Reading the interface between an antibody Fv and an ATP-cone domain

The surface covered by the binder is a patch of helices and nearby loops on the ATP-cone domain-containing protein from Bacillota. The binder is an antibody Fv with a heavy chain (HC) and a light chain (LC). No experiment stands behind what follows: the structures and all effects on binding are computed by a model. Residues are numbered sequentially along each chain.

Target sequence: MNDLTKILFDYFKDNDIDPNKVANIIEDAKINVLDEMFGEEGEWVLKKLGSVESFDKEKIFHSIAQTSDSSGAKMNASDVNIIVEDVLKKMKSIKRNVYPTTEIRGYVEEALKEEGYGKVLEAYKNI

Starting design: VH: EVQLVESGGGLVQPGGSLRLSCAASGFTISRFDMHWVRQAPGKGLEWVAVIHPRRGTIAYADSVKGRFTISADTSKNTAYLQMNSLRAEDTAVYYCAREPTAKYDEDEYWGQGTLVTVSS VL: DIQMTQSPSSLSASVGDRVTITCRASQDILKFLAWYQQKPGKAPKLLIYSADSLQSGVPSRFSGSGSGTDFTLTISSLQPEDFATYYCQQGYKDPYTFGQGTKVEIK

Predicted complex (target, then binder):
């Protein structure tokens, strides 16, 4: 058992943590540690495979634009920018600057729903 | 019925000012990107400016930045283009246009245009 | 600024001809490209939006294609009412620039 694994095991044992909650607690800890390491130098994305990259709002713009086009409810660039700005506002409302990809996708889905892009929302959920 | 009616064009001396109006009916301008596009005699189309009144987003062509100001009065359902420090090359027919959006209305509308002539 | 370059600047064609007009963007604009038709003394009329979507009320002989930087407007069988000037416009990023236009004339 490596040093970190032992520390985590002792913490969970000493605090009587339900084993079924351990994965979420470790995920939250991972995000918060990365935020302490990177977060004061901009916004960052935590990818599914564990890499951390700079947040790039153009990637969100392109993802929504392509999804909108394929959905048949084709948004113009101004409409897409409104969603991107709504996502940026949701990101700014929390106290950290490191975001899992799944969290950012959640903000996009919320923004599409709030702005009334139901067809685009349903297409977005499938990617 | 959706309509856009431009007004305020005319003859003006170089260095002068003019304010164009784009009166809208049949829809609420606050929900749409409203554009000004101009066309000099015998020339092509040139995009000039855009406003989205609700979002407050504004952009200008480089050729008019610092001289032209786009605005909207949503209570009068009217967009405006304030043109200052006018030059001979600003001579054109000025159109206003409503950009379509998937959210509200996918139809595009243009006004008939208003002529601005800048001449000594 | 994104420069839009149309080819050709003008062409002569006969009724029934297939006409192709191209538009090239100086950078990737995805599919945010519109095609307009303009007749003398009239406001422009939207034909194609989002590169390949036909505007309501536009005849099916008009079609658009392309993505990224290279776009094409095609008139499959030219009609007398199609003699006009055609413009592309990018709608990706301000300033929302037009191409210089392509005049389609009677042969």
């Amino acid at each position: 058992m490596n040093d970190l694994t032992k520390i985590l095991f002792d913490y969970f044992k000493d605090n009587d943590i339900d084993p079924n909650k351990v994965a979420n607690i470790i995920e939250d800890a991972k995000i918060n540690v990365l935020d302490e390491m990177f977060g004061e130098e901009g916004e960052w994305v935590l990818k599914k495979l564990g890499s951390v990259e700079s947040f790039d709002k153009e990637k969100i713009f392109h993802s929504i634009a392509q999804t909108s086009d394929s959905s048949g409810a084709k948004m113009n660039a101004s409409d897409v920018n409104i969603i991107v700005e709504d996502v940026l506002k949701k990101m700014k409302s929390i106290k950290r600057n490191v975001y899992p990809t799944t969290e950012i996708r959640g903000y996009v889905e919320e923004a599409l729903k709030e702005e009334g892009y139901g067809k685009v929302l349903e297409a977005y959920k499938n990617i | 019925e959706v309509q856009l009616v431009e007004s305020g064009g005319g003859l003006v001396q170089p260095g002068g000012s003019l304010r164009l109006s784009c009166a809208a009916s049949g829809f609420t301008i606050s929900r749409f990107d409203m554009h000004w596009v101009r066309q000099a005699p015998g020339k092509g189309l040139e995009w000039v400016a855009v406003i989205h009144p609700r979002r407050g987003t504004i952009a200008y062509a480089d050729s008019v930045k610092g001289r032209f100001t786009i605005s909207a009065d949503t209570s009068k359902n009217t967009a405006y283009l304030q043109m200052n420090s006018l030059r001979a090359e600003d001579t054109a027919v000025y159109y206003c246009a409503r950009e379509p959006t998937a959210k509200y209305d996918e139809d595009e509308y243009w006004g008939q245009g208003t002529l601005v002539t800048v001449s000594s | 600024d994104i420069q839009m370059t149309q080819s050709p600047s003008s062409l002569s064609a006969s009724v029934g001809d297939r006409v192709t007009i191209t538009c090239r963007a100086s950078q990737d604009i995805l599919k945010f490209l519109a095609w307009y038709q303009q007749k003398p003394g009239k406001a422009p009329k939207l034909l194609i939006y989002s590169a390949d979507s036909l505007q309501s009320g536009v005849p099916s002989r008009f079609s658009g294609s392309g993505s990224g930087t290279d776009f094409t407007l095609t008139i499959s069988s030219l009609q007398p009412e199609d003699f006009a000037t055609y413009y592309c416009q990018q709608g990706y990023k301000d300033p929302y620039t037009f191409g210089q236009g392509t005049k389609v004339e009677i042969k």

The patch is mixed. It has acids (E58, D69, D79, E115), a lysine (K74), greasy spots (F61, A65, I82) and polar residues (H62, N76, S78). At the start, HC lies over N76, S78, D79, I82 and the E115–Y117 stretch, while LC covers E58, F61, H62, A65, D69 and K74. Each trial makes one or two edits to the current lead. Try to answer each question before reading on.

Trial 1 is LC D52L, in CDR-L2. D52 forms a salt bridge with the target's K74, though it also sits near the target's D69, another acid. Could you check whether D52L gives the target a stronger partner than the current lead?

Prediction: no, a much weaker one, so D52 stays. The model finds no reliable placement for L52, so there are no new contacts to read. A likely reason is that leucine has no charge to offer K74.

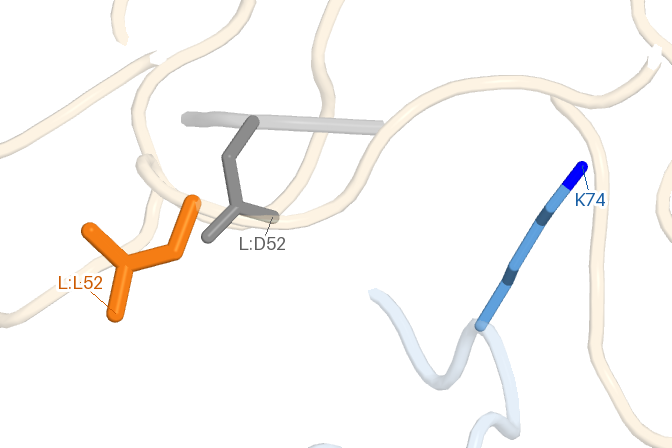
LC D52L near the target's K74, with the old side chain in gray, the new one in orange and the target in blue. In every panel, a dashed line is a polar contact in that particular model; only those that persist from model to model count as bonds in the text.

Trial 2 is HC A102K, in CDR-H3. A102 is small and only grazes the target's A73, K74, M75 and D79. Would you keep the A102K variant or drop it?

Prediction: keep it; binding improves, and K102 joins the current lead. The new side chain packs against A73 and K74. Its greater length probably helps by covering surface that alanine cannot reach.

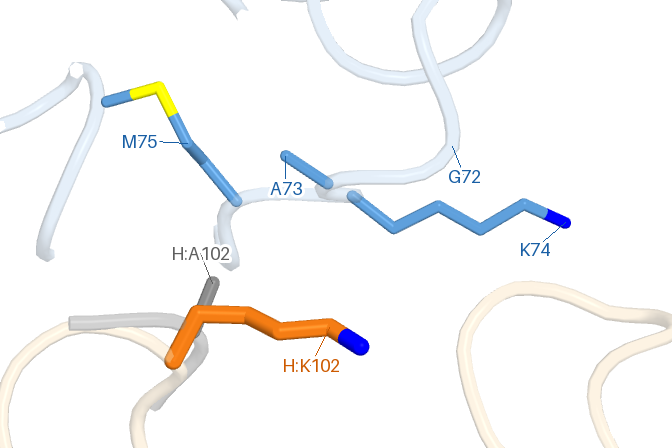
HC A102K beside the target's G72, A73, K74 and M75.

Trial 3 returns to CDR-L2 with LC D52Y. D52 still holds its salt bridge with the target's K74. How would you classify the effect of D52Y on interface affinity: enhancing, neutral or detrimental?

Prediction: detrimental, by a wide margin, and D52 is kept. Again the model gives no dependable pose. Tyrosine is large and aromatic but carries no negative charge, which is probably what K74 calls for here.

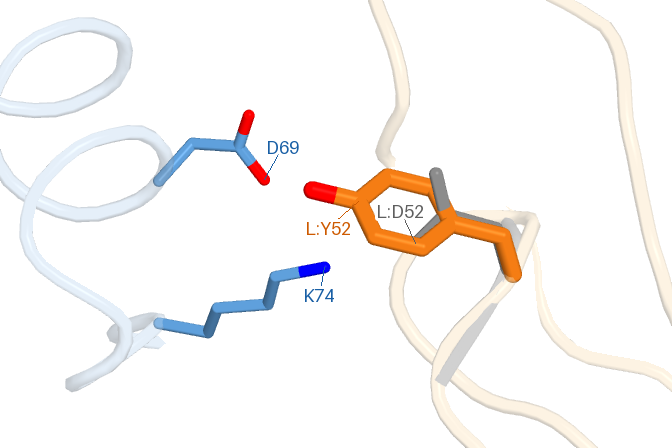
LC D52Y laid onto the earlier design's pose, with the target's D69 and K74.

Trial 4 is HC T101V, in CDR-H3. T101 hydrogen-bonds to the target's D79. Is T101V affinity-enhancing, affinity-reducing or affinity-neutral?

Prediction: affinity-reducing, so T101 remains. V101 merely brushes D79. Elsewhere, HC K102 no longer packs on A73, and LC Y92 and K93 lose their hydrogen bond and salt bridge with E58. Valine is close to threonine in size but lacks the hydroxyl, so the lost polar contact is a plausible cause.

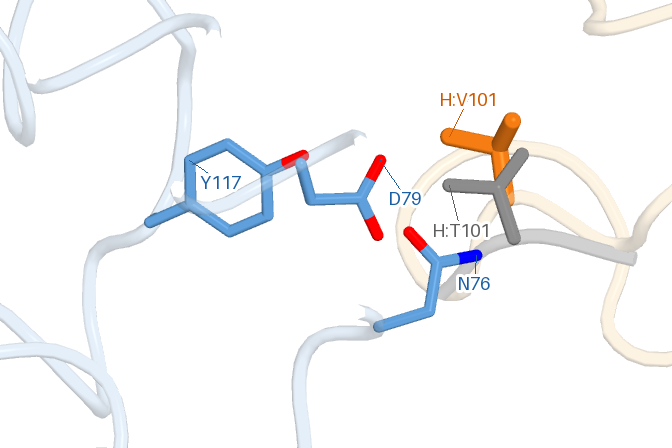
HC T101V with the target's N76, D79 and Y117.

Trial 5 is HC P100Y, also in CDR-H3. P100 makes a hydrogen bond to the target's N76 through its own backbone. Does P100Y strengthen or weaken the complex with the target?

Prediction: it strengthens it, and Y100 enters the current lead. The backbone hydrogen bond survives, and the tyrosine side chain now packs on N76 as well. That extra packing probably outweighs a loss nearby, where HC K103 gives up its hydrogen bond to the backbone of E115.

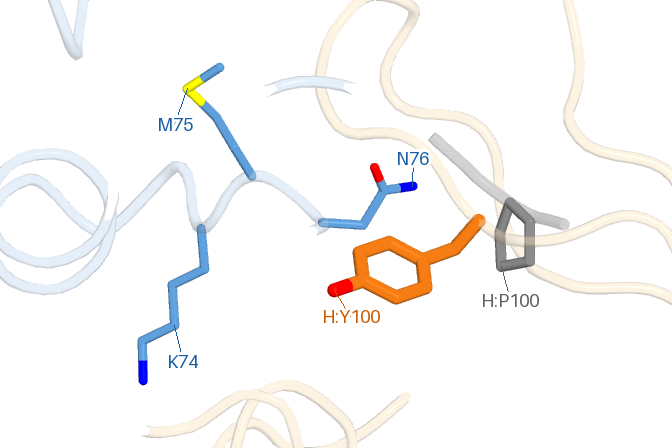
HC P100Y with the target's K74, M75 and N76.

Trial 6 makes two LC edits together, S50D and Y92F. S50, in CDR-L2, packs on the target's K74. Y92, in CDR-L3, hydrogen-bonds to E58 and H62 and packs on F61. Does the pair give the target a stronger partner than the current lead?

Prediction: no, a far weaker one, and both edits are dropped. Neither new residue has a trustworthy pose. Y92F removes a hydroxyl at a spot rich in hydrogen bonds, which may hurt, but the trial cannot say which edit does the damage.

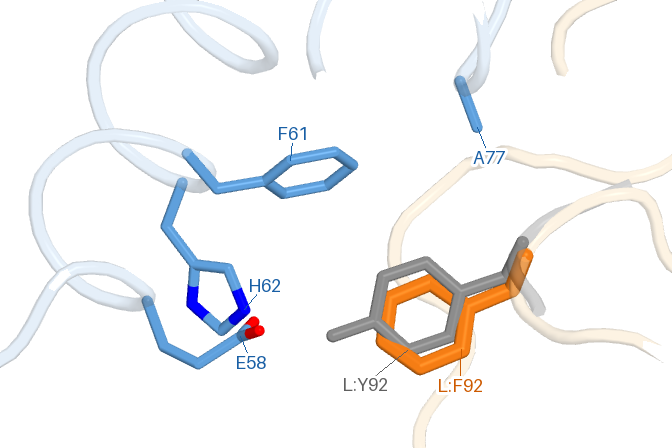
LC Y92F laid onto the earlier design's pose, with the target's E58, F61, H62 and A77.

Trial 7 tests S50 alone, with LC S50T. The serine packs on the target's K74. Would you keep S50T or drop it?

Prediction: drop it; binding suffers, and S50 stays. T50 still packs on K74, so the contacts do not explain the decline.

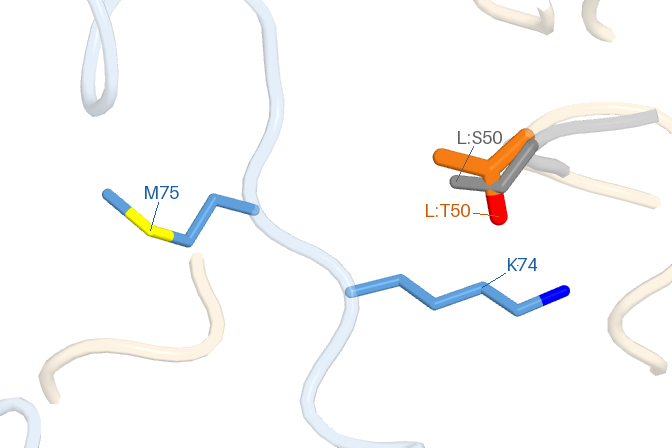
LC S50T with the target's K74 and M75.

Trial 8 pairs LC Y49F with LC D52G. Y49, a framework residue, has no steady contact with the target. D52 has its salt bridge with K74 and its uneasy closeness to D69. Is the combined effect on affinity enhancing, neutral or detrimental?

Prediction: detrimental, and strongly so; neither edit is carried forward. F49 touches K74 only lightly and G52 makes no steady contact. LC S53 also loses its hydrogen bond to K74, and HC K103 its packing on E115. Losing the acid at 52 probably contributes, though the edits are not separated.

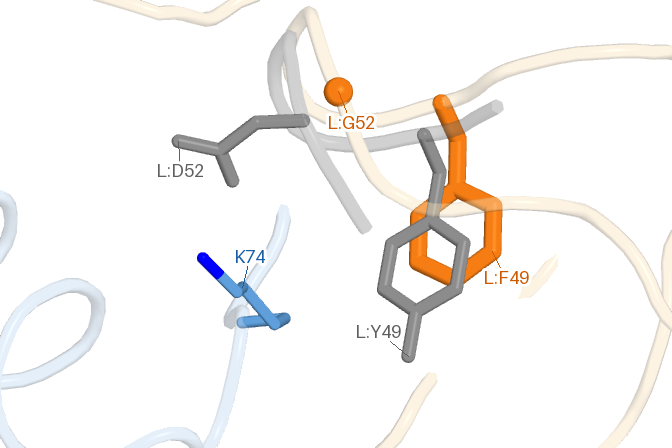
LC D52G and Y49F near the target's K74.

Trial 9 is HC Y100T. In the current lead, Y100 packs on the target's N76 and hydrogen-bonds to it through its backbone. Would you call Y100T affinity-enhancing, affinity-reducing or affinity-neutral?

Prediction: affinity-reducing, by a large amount, so Y100 is retained. T100 keeps the backbone hydrogen bond but not the packing. HC K103 regains its hydrogen bond to the backbone of E115 yet stops packing on that residue, and LC K93 loses its salt bridge with E58. Threonine is probably too small to replace the aromatic ring.

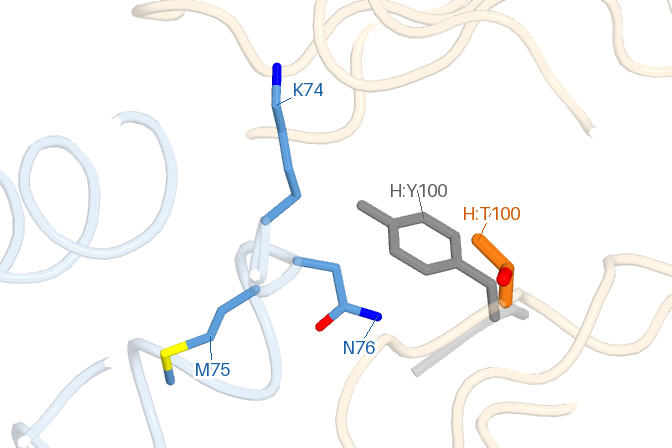
HC Y100T with the target's K74, M75 and N76.

Trial 10 combines HC Y100A with LC L30I. Y100 has the N76 contacts just described, and L30, in CDR-L1, packs on the target's H62. Do these edits strengthen or weaken the complex?

Prediction: they weaken it greatly, and the current lead is unchanged. A100 keeps only the backbone hydrogen bond to N76, while I30 packs on both F61 and H62. Packing by HC K103 on E115 and by LC S50 on K74 disappears. The missing tyrosine ring is a likely factor, but L30I cannot be cleared.

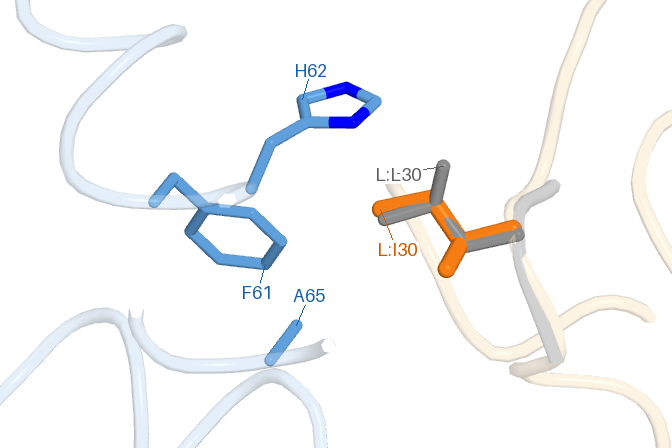
LC L30I with the target's F61, H62 and A65.

Trial 11 is HC K103Y, in CDR-H3. K103 forms a salt bridge with the target's E115 and packs on E115 and Y117. Could you check whether K103Y makes a stronger partner than the current lead?

Prediction: no, a much weaker one, and K103 holds its place. No reliable pose emerges for Y103. Tyrosine cannot supply the positive charge that pairs with E115, which probably matters.

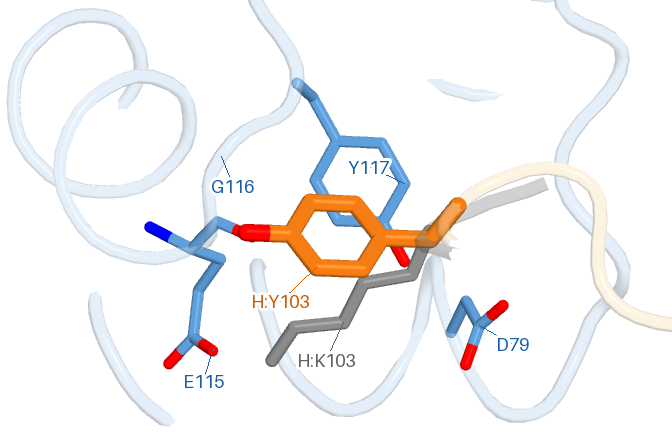
HC K103Y laid onto the earlier design's pose, with the target's D79, E115, G116 and Y117.

Trial 12 is LC L30H. L30 packs on the target's H62. Keep L30H, or drop it?

Prediction: drop it; binding gets worse, and L30 stays. H30 both packs on H62 and hydrogen-bonds to it, but LC Y92 loses its own hydrogen bond to H62 and HC R55 its salt bridge with D86. The local gain may simply be paid for by these losses.

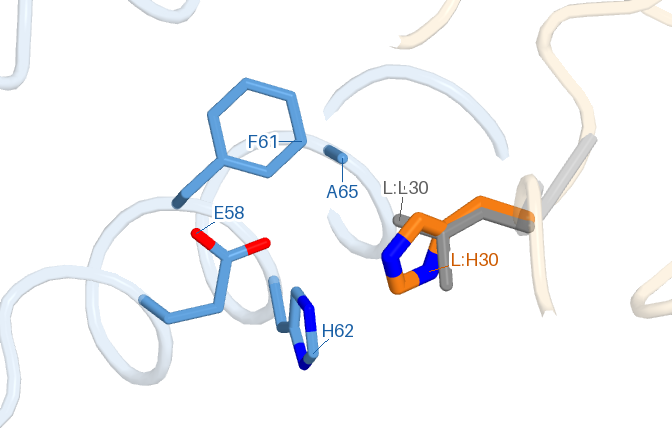
LC L30H with the target's E58, F61, H62 and A65.

Trial 13 joins HC T101S to LC K93E. T101 hydrogen-bonds to the target's D79, and K93, in CDR-L3, forms a salt bridge with E58. Is the effect on affinity enhancing, neutral or detrimental?

Prediction: detrimental, heavily so, and both edits are left out. Neither new residue is placed with confidence. K93E swaps a charge that attracts E58 for one that should repel it, a possible cause, but T101S came along and its share is unknown.

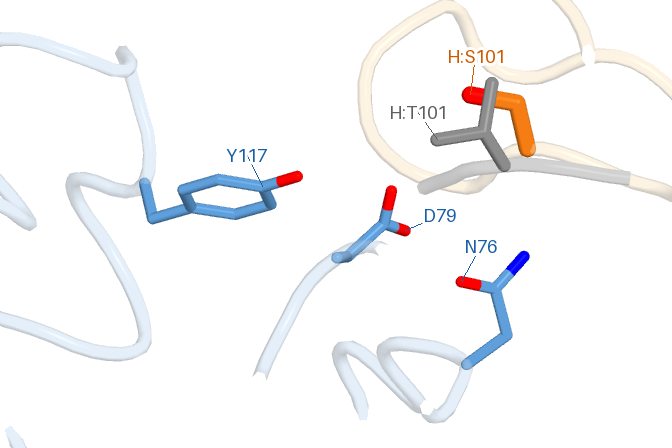
HC T101S with the target's N76, D79 and Y117.

Trial 14 pairs HC H52R with LC K31Y. H52, in CDR-H2, has no steady target contact. K31, in CDR-L1, packs on the target's D69 and forms a salt bridge with it, but lies near K74, which has the same charge. Is the pair affinity-enhancing, affinity-reducing or affinity-neutral?

Prediction: affinity-enhancing, and both edits join the current lead. Y31 packs on A65, D69 and K74 and hydrogen-bonds to the backbone of M75, while R52 just skims S78. HC R54 gains a salt bridge with D79 and packing on I82, and R55 gains packing on N81. In exchange, R55 loses its salt bridge with D86, E99 its hydrogen bond to N76, and K103 its packing on E115. Relief of the K31–K74 repulsion may help, but the credit belongs to the pair.

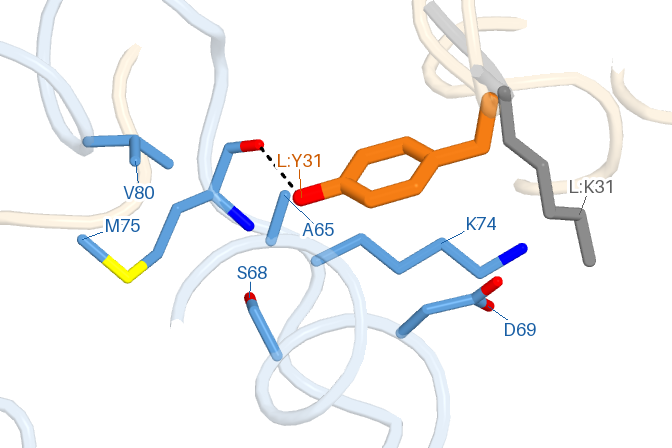
LC K31Y with the target's A65, S68, D69, K74, M75 and V80.

Trial 15 is LC Y31E. Y31 has the contacts just listed, to A65, D69, K74 and the backbone of M75. Does Y31E strengthen or weaken the complex with the target?

Prediction: it does neither to any clear degree, and the current lead keeps Y31. E31 packs on A65 and D69 but puts an acid beside D69. LC L30 adds packing on F61, D52 again sits close to D69, and S50 loses a backbone hydrogen bond to K74. These contacts lean against the edit, so they do not explain the tie.

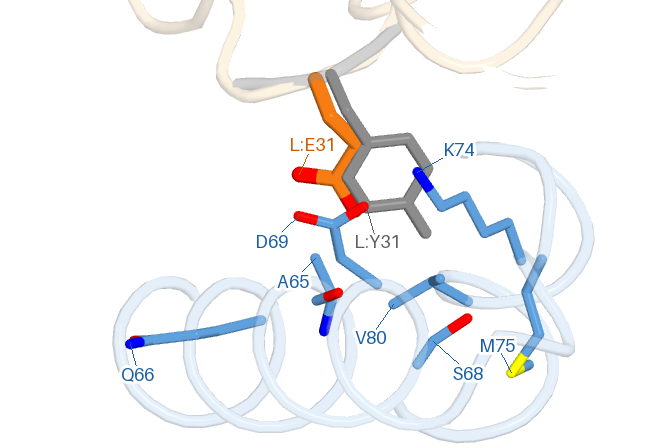
LC Y31E with the target's A65, Q66, S68, D69, K74, M75 and V80.

Trial 16 sets HC D33Y beside LC Y92F. D33, in CDR-H1, hydrogen-bonds to the target's S78. Y92 packs on F61 and hydrogen-bonds to H62. Does this pair make a stronger partner than the current lead?

Prediction: no, a far weaker one, and neither edit is adopted. Y33 packs on S78 and I82, and F92 still packs on F61, but both original hydrogen bonds are gone. HC R54 loses its contacts with D79 and I82. R55 swaps its packing on N81 for salt bridges with D86 and E115, and E99 regains a hydrogen bond to N76. The lost polar contacts may outweigh the gains, with the two edits' shares unresolved.

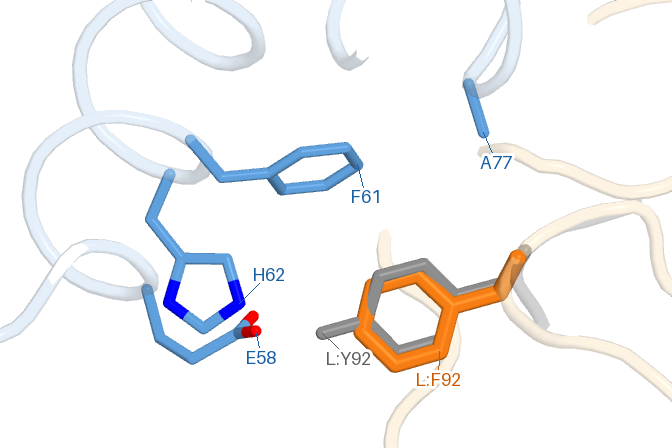
LC Y92F with the target's E58, F61, H62 and A77.

Trial 17 is HC R55T, in CDR-H2. R55 packs on the target's S78, N81, I82 and E85 and forms a salt bridge with E85. Would you keep R55T or drop it?

Prediction: either way; binding hardly shifts, and the current lead keeps R55. T55 packs only on I82, while HC K102 gains a backbone hydrogen bond to D79. The arginine's broad contacts, charge pair included, probably add little net strength here.

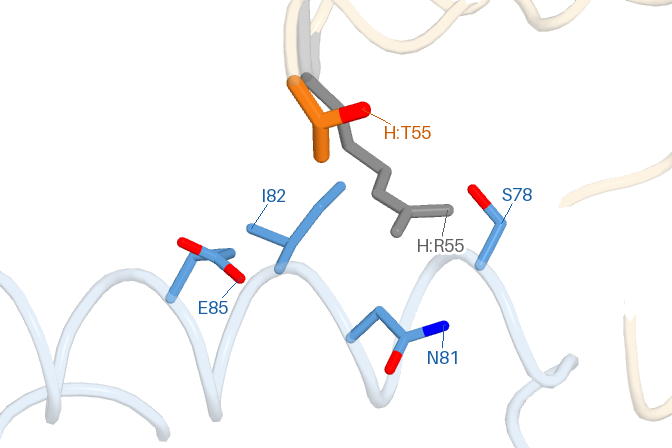
HC R55T with the target's S78, N81, I82 and E85.

The overall best is therefore the lead from trial 14. It carries HC H52R, P100Y and A102K and LC K31Y, and is predicted to bind far better than the starting design.

Final design: VH: EVQLVESGGGLVQPGGSLRLSCAASGFTISRFDMHWVRQAPGKGLEWVAVIRPRRGTIAYADSVKGRFTISADTSKNTAYLQMNSLRAEDTAVYYCAREYTKKYDEDEYWGQGTLVTVSS VL: DIQMTQSPSSLSASVGDRVTITCRASQDILYFLAWYQQKPGKAPKLLIYSADSLQSGVPSRFSGSGSGTDFTLTISSLQPEDFATYYCQQGYKDPYTFGQGTKVEIK

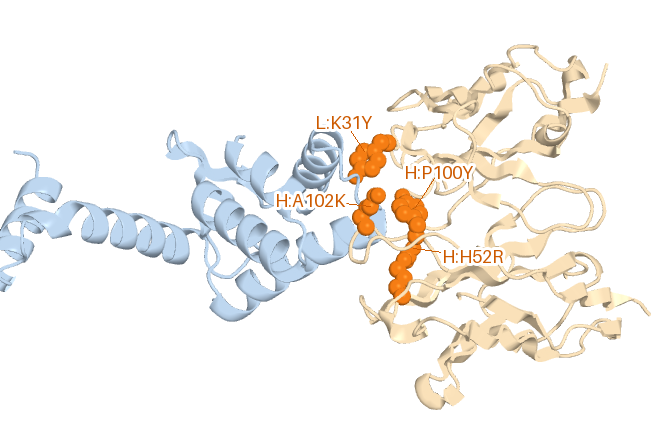
The whole final complex, with the target in pale blue, the binder in pale orange and the side chains that differ from the start as orange spheres.

What does this target want from a binder? The predictions favor an acid at LC 52, facing K74: leucine and tyrosine both fail there, and glycine fails in company with Y49F. They favor a large aromatic at HC 100, against N76. Proline and threonine do worse, as does alanine when paired with L30I. At HC 103 they favor a lysine for E115, and at HC 102 a long side chain over A73 and K74.

At HC 101, keep threonine for D79; valine does worse, and serine was tried only alongside K93E. Leucine at LC 30 and serine at LC 50 are also the safer choices, although the contacts do not say why threonine falls short at 50. LC Y92, with its hydroxyl near H62, looks worth keeping, as do HC D33 and LC K93, but their replacements were tested only in pairs. LC 31 tolerates tyrosine or glutamate, and HC 55 arginine or threonine, so those positions seem more forgiving.

Avoid stripping the charge that faces K74 or E115, shrinking the side chain over N76, or counting a new contact as a gain before checking what is lost elsewhere.